# Nanobody substitutions against a bacterial response regulator receiver domain-containing protein

The target is a bacterial response regulator receiver domain-containing protein.

Target sequence: MAIKILIVDDEKAILSLLHRILTKFDFAVDVAESGEEGIHKILKTTYDLILTDIKMPGMSGGDLLNYVKVKVDQSLPVIAMSGTPWLFENSNFDAVIAKPFSKEELLEVMSRFVQITEP

Starting nanobody, numbered sequentially like the target: QVQLQESGGGLVQPGGSLRLSCAASGFIFSYSLMSWVRQAPGEGREWVSSISGEDGYTYYADSVKGRFTIARDNVKNTLYLLMDSLKSDDTAVYYCARARSIRSPASWGQGTQVTVSS

Structure prediction before any mutation:
Amino acid sequence: MAIKILIVDDEKAILSLLHRILTKFDFAVDVAESGEEGIHKILKTTYDLILTDIKMPGMSGGDLLNYVKVKVDQSLPVIAMSGTPWLFENSNFDAVIAKPFSKEELLEVMSRFVQITEP
Amino acid sequence: QVQLQESGGGLVQPGGSLRLSCAASGFIFSYSLMSWVRQAPGEGREWVSSISGEDGYTYYADSVKGRFTIARDNVKNTLYLLMDSLKSDDTAVYYCARARSIRSPASWGQGTQVTVSS
Repeated sequence: MAIKILIVDDEKAILSLLHRILTKFDFAVDVAESGEEGIHKILKTTYDLILTDIKMPGMSGGDLLNYVKVKVDQSLPVIAMSGTPWLFENSNFDAVIAKPFSKEELLEVMSRFVQITEP
Repeated sequence: QVQLQESGGGLVQPGGSLRLSCAASGFIFSYSLMSWVRQAPGEGREWVSSISGEDGYTYYADSVKGRFTIARDNVKNTLYLLMDSLKSDDTAVYYCARARSIRSPASWGQGTQVTVSS
């Protein structure tokens, strides 16, 4: 079974780019444009990892993290993408990726939580 | 093709220690996320610990933190679990697993019995 990733970011261009990158590594990728849409998908589908932006209108990535860890599954990895990663070093995020990041940096962090499929 | 052979289980008194080993073949071990899971009599399988491939990040269930240590030898293609301060609640069959994610095993061996009894 393919490893399922949910990407949550209010910027459609970022979702499209990350979807394309991760699909090339045989991940099954869903996207959500808001924290609320992200929760809706999490309730319908079991994901192996969530990648979320922190600053989003409405529900923040931090609000999403809290919902997942308290209401869904404490063991589900939630990785934050942030331009100010030092502000979240003591958060409950499983990892924080500094923006801007390369494809290689993204895959390196993800490899801590999911198996990277070799093409 | 994936082959996982656990060993090192046995009977031990409470407070004792054991070292489990898992010989791995049929896949690139050094790049693989590996786990230990256990199953007590009459219960479902419980995740114990995981270790990432090259970076060697380790993860533990709360029930074993501070007492168990997961390790890997990428030269010998061997996964280890060092168990210290064993309790009766640790009695189970322990399985080595190649994992899809930290807590999601994909393939595992036949297991090794650990019995903690006074």

Every structure and binding outcome described here comes from computation, and none from measurement.

## The three CDR loops

The first variant combines Tyr57→Glu in the binder's CDR2 with Ser101→Val in CDR3. Neither original residue has assignable contacts, because the starting design has no reliable placement on the target. Introduced into this parent sequence, the pair impairs predicted binding. The variant is also unplaced, so no contact explains the loss.

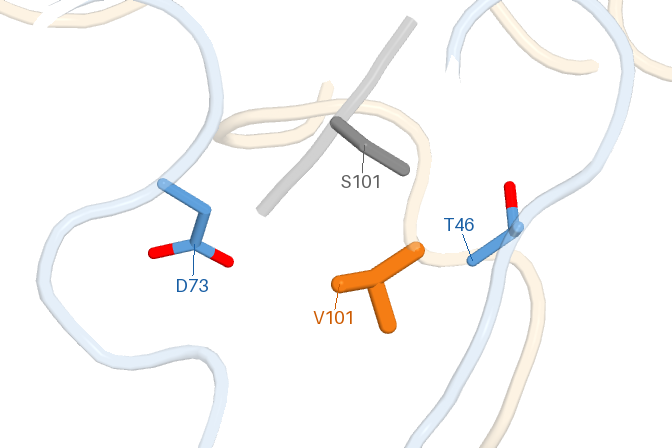
Ser101→Val near target Thr46 and Asp73, with the old binder overlaid on the new pose (old side chain gray, new orange, target residues blue). Here and below, any dashes link polar atoms that lie close in one sampled model; the text counts only contacts that most of the models share.

Ile28→Trp and Leu33→Val alter two hydrophobic CDR1 residues whose partners are likewise unknown. They yield a binder expected to grip the target less firmly than the parent sequence. One side chain grows and the other shrinks, but without a dependable pose neither can be blamed.

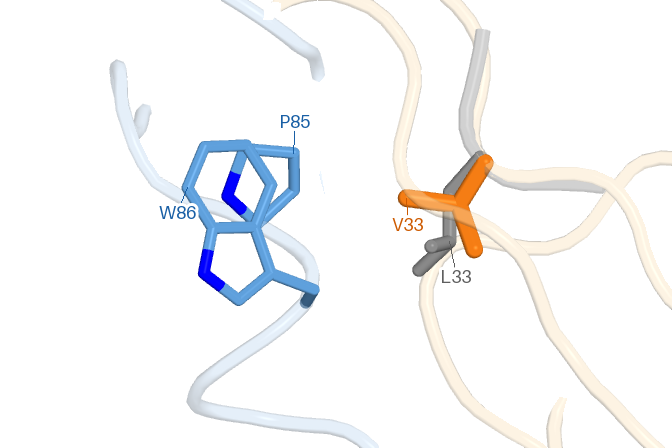
Leu33→Val near target Pro85 and Trp86, with the old binder overlaid on the new pose.

In the variant pairing Ser32→Asn in CDR1 with Tyr57→Glu, modelled recognition of the target is poorer than in the parent sequence. Its orientation remains uncertain, as does the cause.

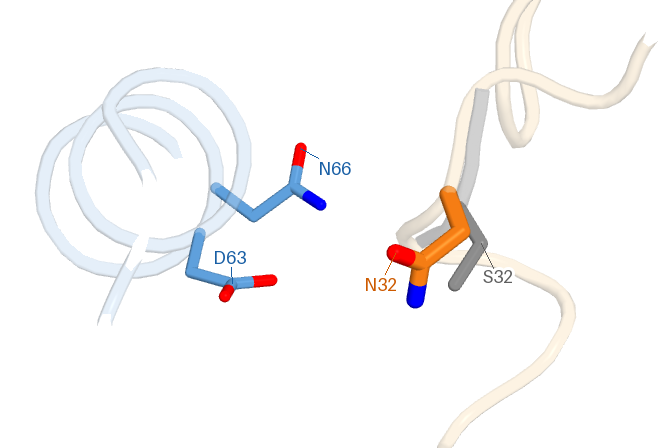
Ser32→Asn near target Asp63 and Asn66, with the old binder overlaid on the new pose.

Ser32→Asn next accompanies Ser101→Trp, which puts a large aromatic ring in CDR3. The predicted hold on the target is looser. Again no trustworthy contacts emerge, and the starting design remains the parent sequence.

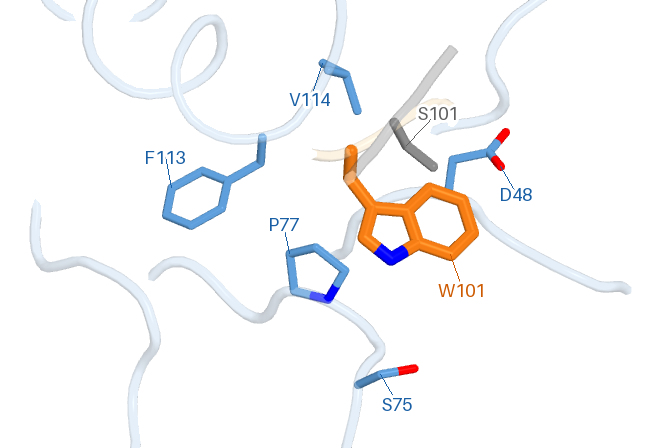
Ser101→Trp among target Asp48, Ser75, Pro77, Phe113 and Val114.

Tyr31→Thr and Ser32→Arg replace adjacent CDR1 residues with no established partners. Swapped into the parent sequence, they boost predicted binding, and both are carried forward. The binder now adopts a credible pose, in which Thr31 makes a backbone hydrogen bond to target Gln115 and Arg32 rests against the same residue. The pair may help CDR1 settle beside the target's C-terminal segment, although their contributions cannot be separated.

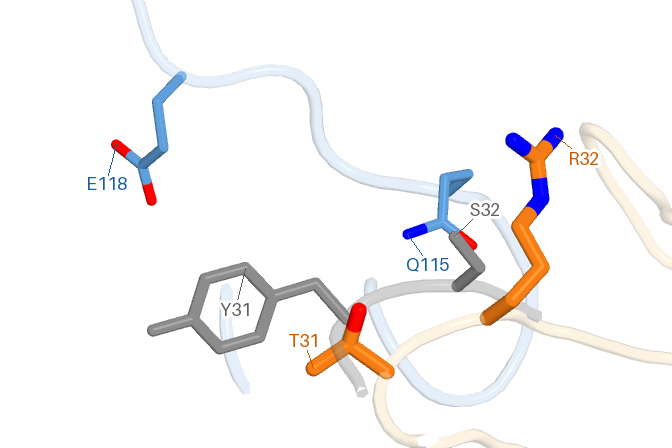
Tyr31→Thr and Ser32→Arg beside target Gln115 and Glu118.

## The surface around target Arg112, Phe113 and Asp48

Tyr57→Asn removes a CDR2 ring that lies against target Arg112. Its companion, Arg100→Lys, replaces a CDR3 residue that touches target Met1 and Ile3, hydrogen-bonds to the Met1 backbone and pairs its own backbone with that of Gln115. The resulting binder is predicted to grip far less firmly and has no reliable pose. Lysine keeps the charge but lacks arginine's flat, multiply donating guanidinium group, while asparagine offers less surface than tyrosine; either loss could matter.

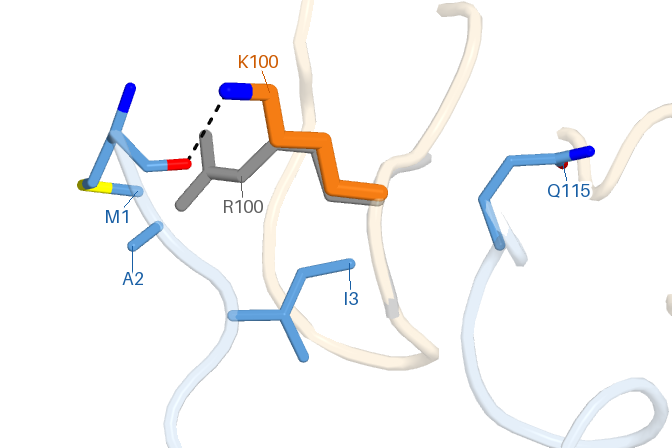
Arg100→Lys beside target Met1, Ala2, Ile3 and Gln115.

Ser52→Asp changes another CDR2 neighbour of target Arg112, while Ile102→Tyr changes a CDR3 residue that meets target Phe113 through both packing and a bond between backbones. Computed recognition is far poorer than in the parent sequence, and the placement becomes uncertain. Tyrosine may be too large to preserve the backbone pairing, and an acid near Arg112 does not rescue the combination.

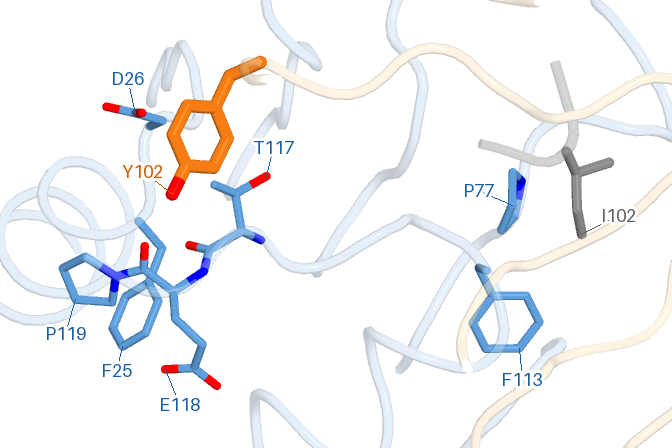
Ile102→Tyr overlaid on the parent pose, with target residues including Phe25, Pro77 and Phe113.

Tyr57→Gln replaces the ring on target Arg112, and Ser104→Tyr replaces a CDR3 hydrogen-bond partner of target Asp48. The modelled hold is much looser, with no settled orientation. Glutamine may substitute poorly for an aromatic face, and tyrosine probably cannot put its hydroxyl where serine does.

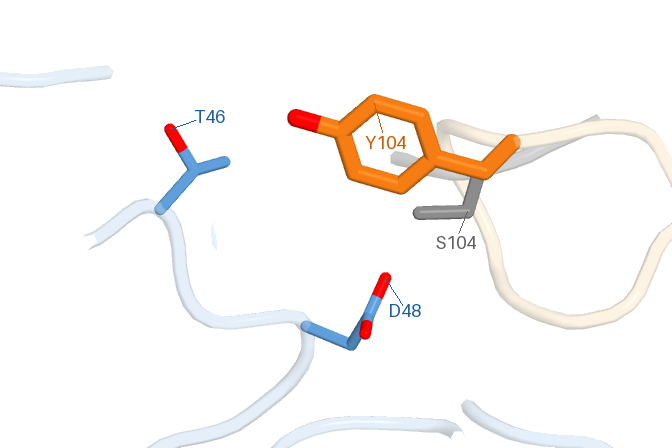
Ser104→Tyr near target Thr46 and Asp48.

Tyr59→Glu affects a CDR2 residue lying on target Arg112 and Phe113, and Arg100→Ile affects the link to target Met1, Ile3 and Gln115. Together they severely impair predicted binding and leave the complex poorly defined. Losing an aromatic surface and a long hydrogen-bond donor plausibly weakens two parts of the interface at once.

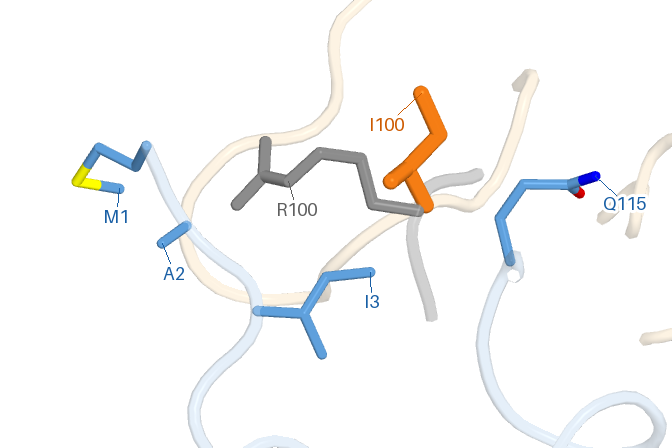
Arg100→Ile overlaid on the parent pose, near target Met1, Ala2, Ile3 and Gln115.

Ser101→Gly and Ile102→Val shorten consecutive CDR3 residues. The serine hydrogen-bonds to target Asp48 and touches Val114, while the isoleucine sits on Phe113. This binder is expected to grip much less firmly, and it cannot be positioned reliably. Added flexibility from glycine and reduced packing from valine are both possible causes.

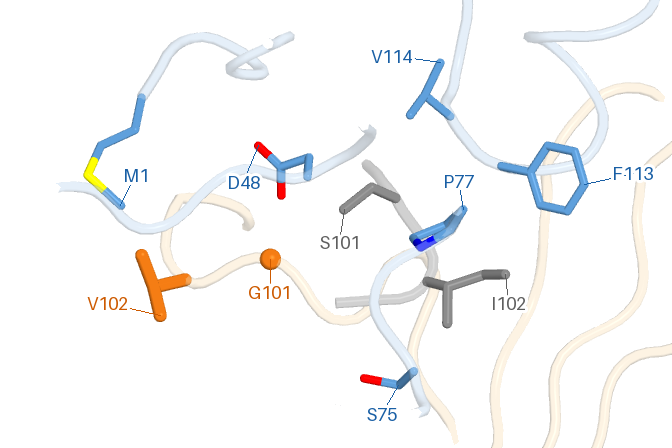
Ser101→Gly and Ile102→Val overlaid on the parent pose, with target residues including Asp48, Phe113 and Val114.

## Contacts along target Val114 and Gln115

Arg32→Asn and Leu33→Arg act on CDR1, where Arg32 leans on target Gln115, and Leu33 touches Val114 and makes a backbone hydrogen bond to Gln115. Predicted recognition falls far below that of the parent sequence. No dependable pose remains, perhaps because a charged side chain suits the nonpolar Val114 poorly, or because asparagine lacks arginine's reach.

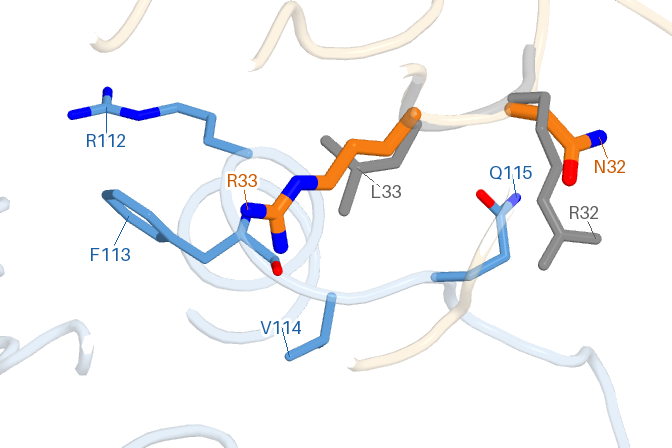
Arg32→Asn and Leu33→Arg overlaid on the parent pose, along target Arg112 to Gln115.

Ser101→Ala removes the hydroxyl from the residue bonded to target Asp48, and Ala106→Asp adds a charge at a CDR3 position with no persistent target contact. The computed hold is much tighter, and both substitutions enter the parent sequence. Ala101 still touches target Asp48 and Val114, without the hydrogen bond, while Asp106 finds no steady partner and binder Leu33 loses its contacts with Val114 and Gln115. These contacts do not explain the gain, which might instead reflect the loop's preferred shape.

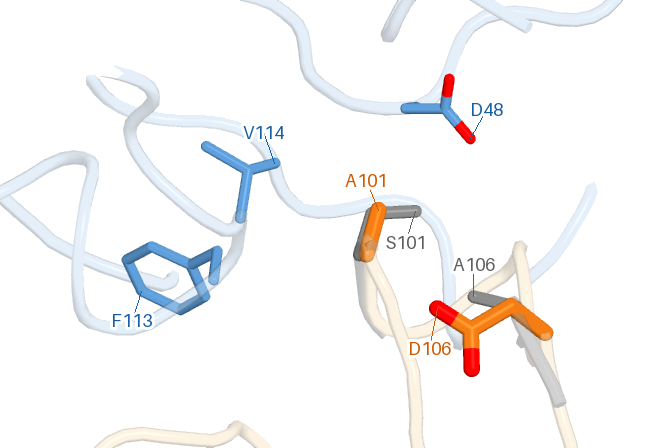
Ser101→Ala and Ala106→Asp, shown with target Asp48, Phe113 and Val114.

Thr31→Tyr restores the original residue at a position with a backbone hydrogen bond to target Gln115, and Ser52→Thr adds a methyl group beside target Arg112. Placed in the new parent sequence, they sharply impair predicted binding. Both contacts persist, so the cause is not evident. Branching at position 52 may crowd the interface, or position 31 may favor the smaller residue.

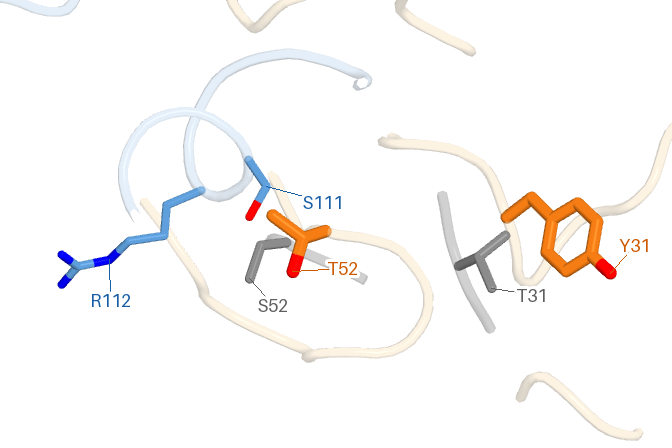
Ser52→Thr and Thr31→Tyr, shown with target Ser111 and Arg112.

## CDR2 and CDR3 between the target helix and nearby loops

Tyr59→Trp enlarges the ring on the target's helical Arg112 and Phe113, and Ile102→Leu moves the branch point of a side chain touching target Ser75 and Phe113. They yield a binder modelled to grip far less firmly. Trp59 keeps both partners, while Leu102 retains its Phe113 contacts and exchanges Ser75 for Pro77. Binder Asp55 also leaves the vicinity of the like-charged target Glu108, which alone should help. Exact side-chain shape may therefore matter more than keeping the same neighbours.

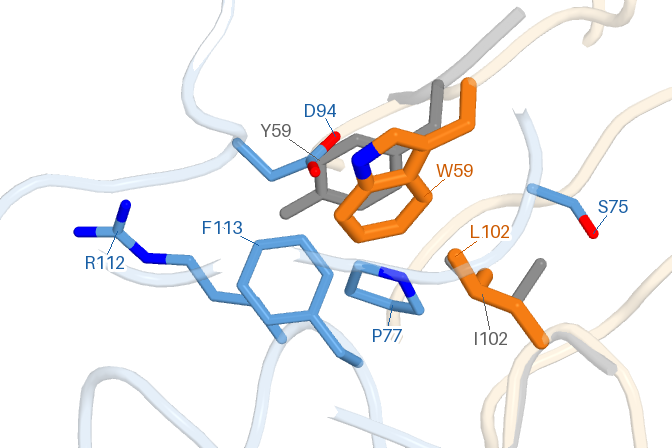
Ile102→Leu and Tyr59→Trp among target Ser75, Pro77, Asp94, Arg112 and Phe113.

Glu54→Gly in CDR2 and Pro105→Ala in CDR3 replace residues that make no lasting contact with the target. Predicted recognition improves over the parent sequence, and both are retained. Neither new residue engages the target steadily, but binder Leu33 regains Val114 and Gln115, Ile102 adds Pro77, and Ser104 loses its hydrogen bond to Asp48. The benefit is probably indirect, arising from greater loop freedom or less negative charge in the loop near target Glu108.

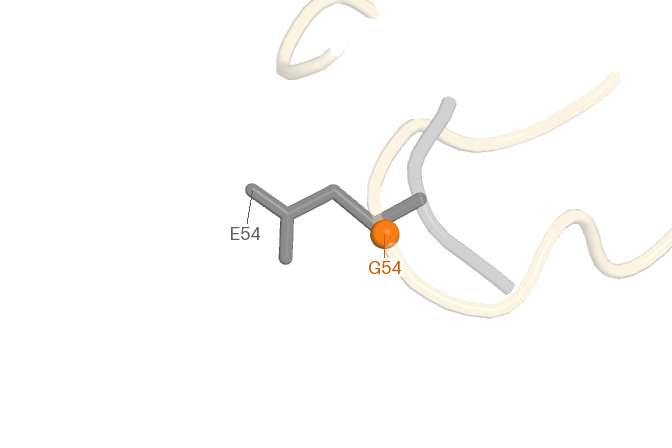
Glu54→Gly, with no target residue close enough to be drawn.

Tyr57→Arg replaces a ring now touching target Arg112 and Phe113. Arg103→Tyr replaces a CDR3 residue that forms a salt bridge with target Asp73 and lies against Ser75. The expected hold is far looser, and the pose is no longer reliable. Tyrosine cannot supply the salt bridge, and arginine at position 57 may repel target Arg112.

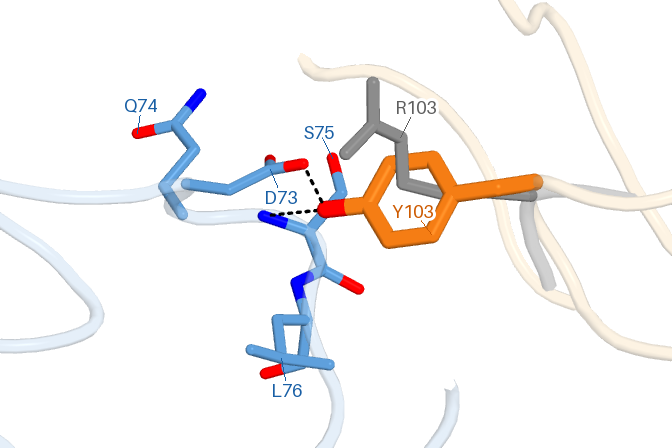
Arg103→Tyr beside target Asp73, Gln74, Ser75 and Leu76.

Ala101→Phe and Ser104→Arg enlarge two residues beside target Asp48, which the alanine contacts and the serine only grazes. Swapped into the parent sequence, they greatly impair computed binding and leave no convincing placement. The space near Asp48 may be too confined for such bulk, even with a complementary charge on offer.

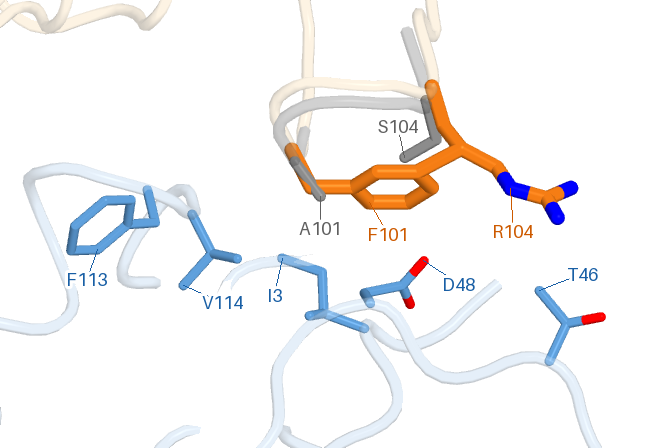
Ala101→Phe and Ser104→Arg among target Ile3, Thr46, Asp48, Phe113 and Val114.

Leu33→Phe enlarges the CDR1 residue at target Val114 and Gln115, while Ala101→Ser returns a hydroxyl to the residue touching Asp48. The resulting binder is predicted to grip less firmly than the parent sequence. Phe33 additionally reaches target Arg112 and Phe113, Ser101 bonds to Asp48 and touches Val114, and Tyr59 bonds to the Arg112 backbone. However, binder Trp47 and Ser52 lose target Ser75 and Arg112, respectively, and Asp55 separates from Glu108. The larger ring may shift the binder, or serine may suit position 101 less well than alanine.

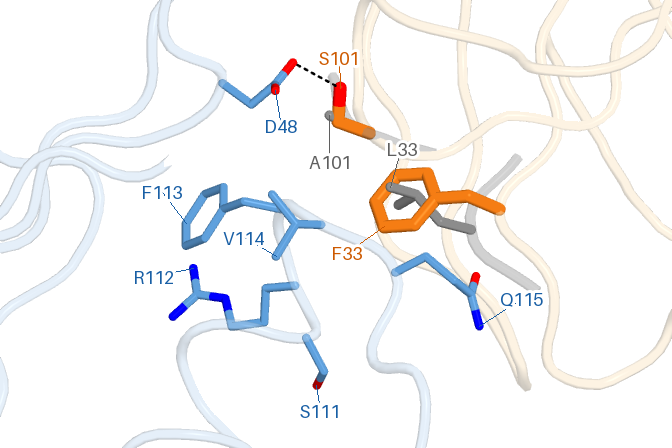
Leu33→Phe and Ala101→Ser with target Asp48 and Ser111 to Gln115.

## The interface as a whole

The best design carries Tyr31→Thr, Ser32→Arg, Glu54→Gly, Ser101→Ala, Pro105→Ala and Ala106→Asp. Its predicted binding is far better than that of the starting design, although the modelled interface is only moderately certain.

Final sequence: QVQLQESGGGLVQPGGSLRLSCAASGFIFSTRLMSWVRQAPGEGREWVSSISGGDGYTYYADSVKGRFTIARDNVKNTLYLLMDSLKSDDTAVYYCARARAIRSADSWGQGTQVTVSS

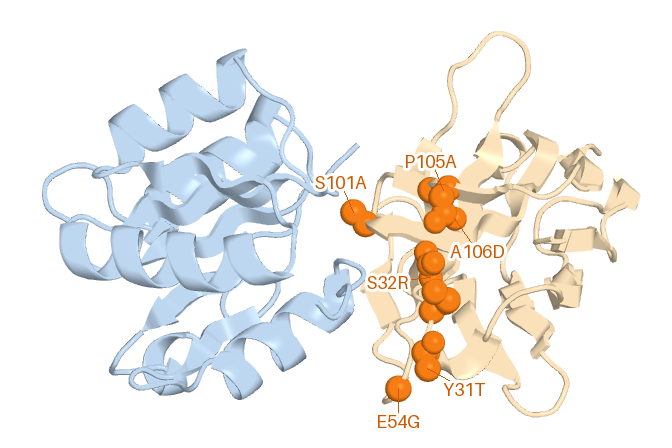
The final complex, with the target pale blue, the binder pale orange and side chains differing from the start as orange spheres.

The predictions favor a binder that follows target Phe113 to Gln115 through backbone hydrogen bonds from positions 31, 33, 100 and 102. In CDR3, they favor arginine at 100 against target Met1 and Ile3, alanine at 101 beside Asp48, isoleucine at 102 against Ser75, Pro77 and Phe113, and arginine at 103 opposite Asp73. In CDR1, the preferred combination is Thr31, Arg32 and Leu33. In CDR2, a small Ser52 and aromatic Tyr57 meet target Arg112, while Tyr59 touches Phe113 and hydrogen-bonds to Lys69 and Asp94. Framework Trp47 and Asp62 contact target Ser75 and Gln74, respectively, but remain untested.

The predictions disfavor bulk at binder positions 101 and 104, replacement of either CDR2 tyrosine in contact with the target, and even conservative substitutions at 100 and 102. They also favor Gly54, Ala105 and Asp106, none of which touches the target steadily, whereas extra hydrogen bonds do not guarantee a gain. Because every variant changes two residues, each single-position preference remains an inference.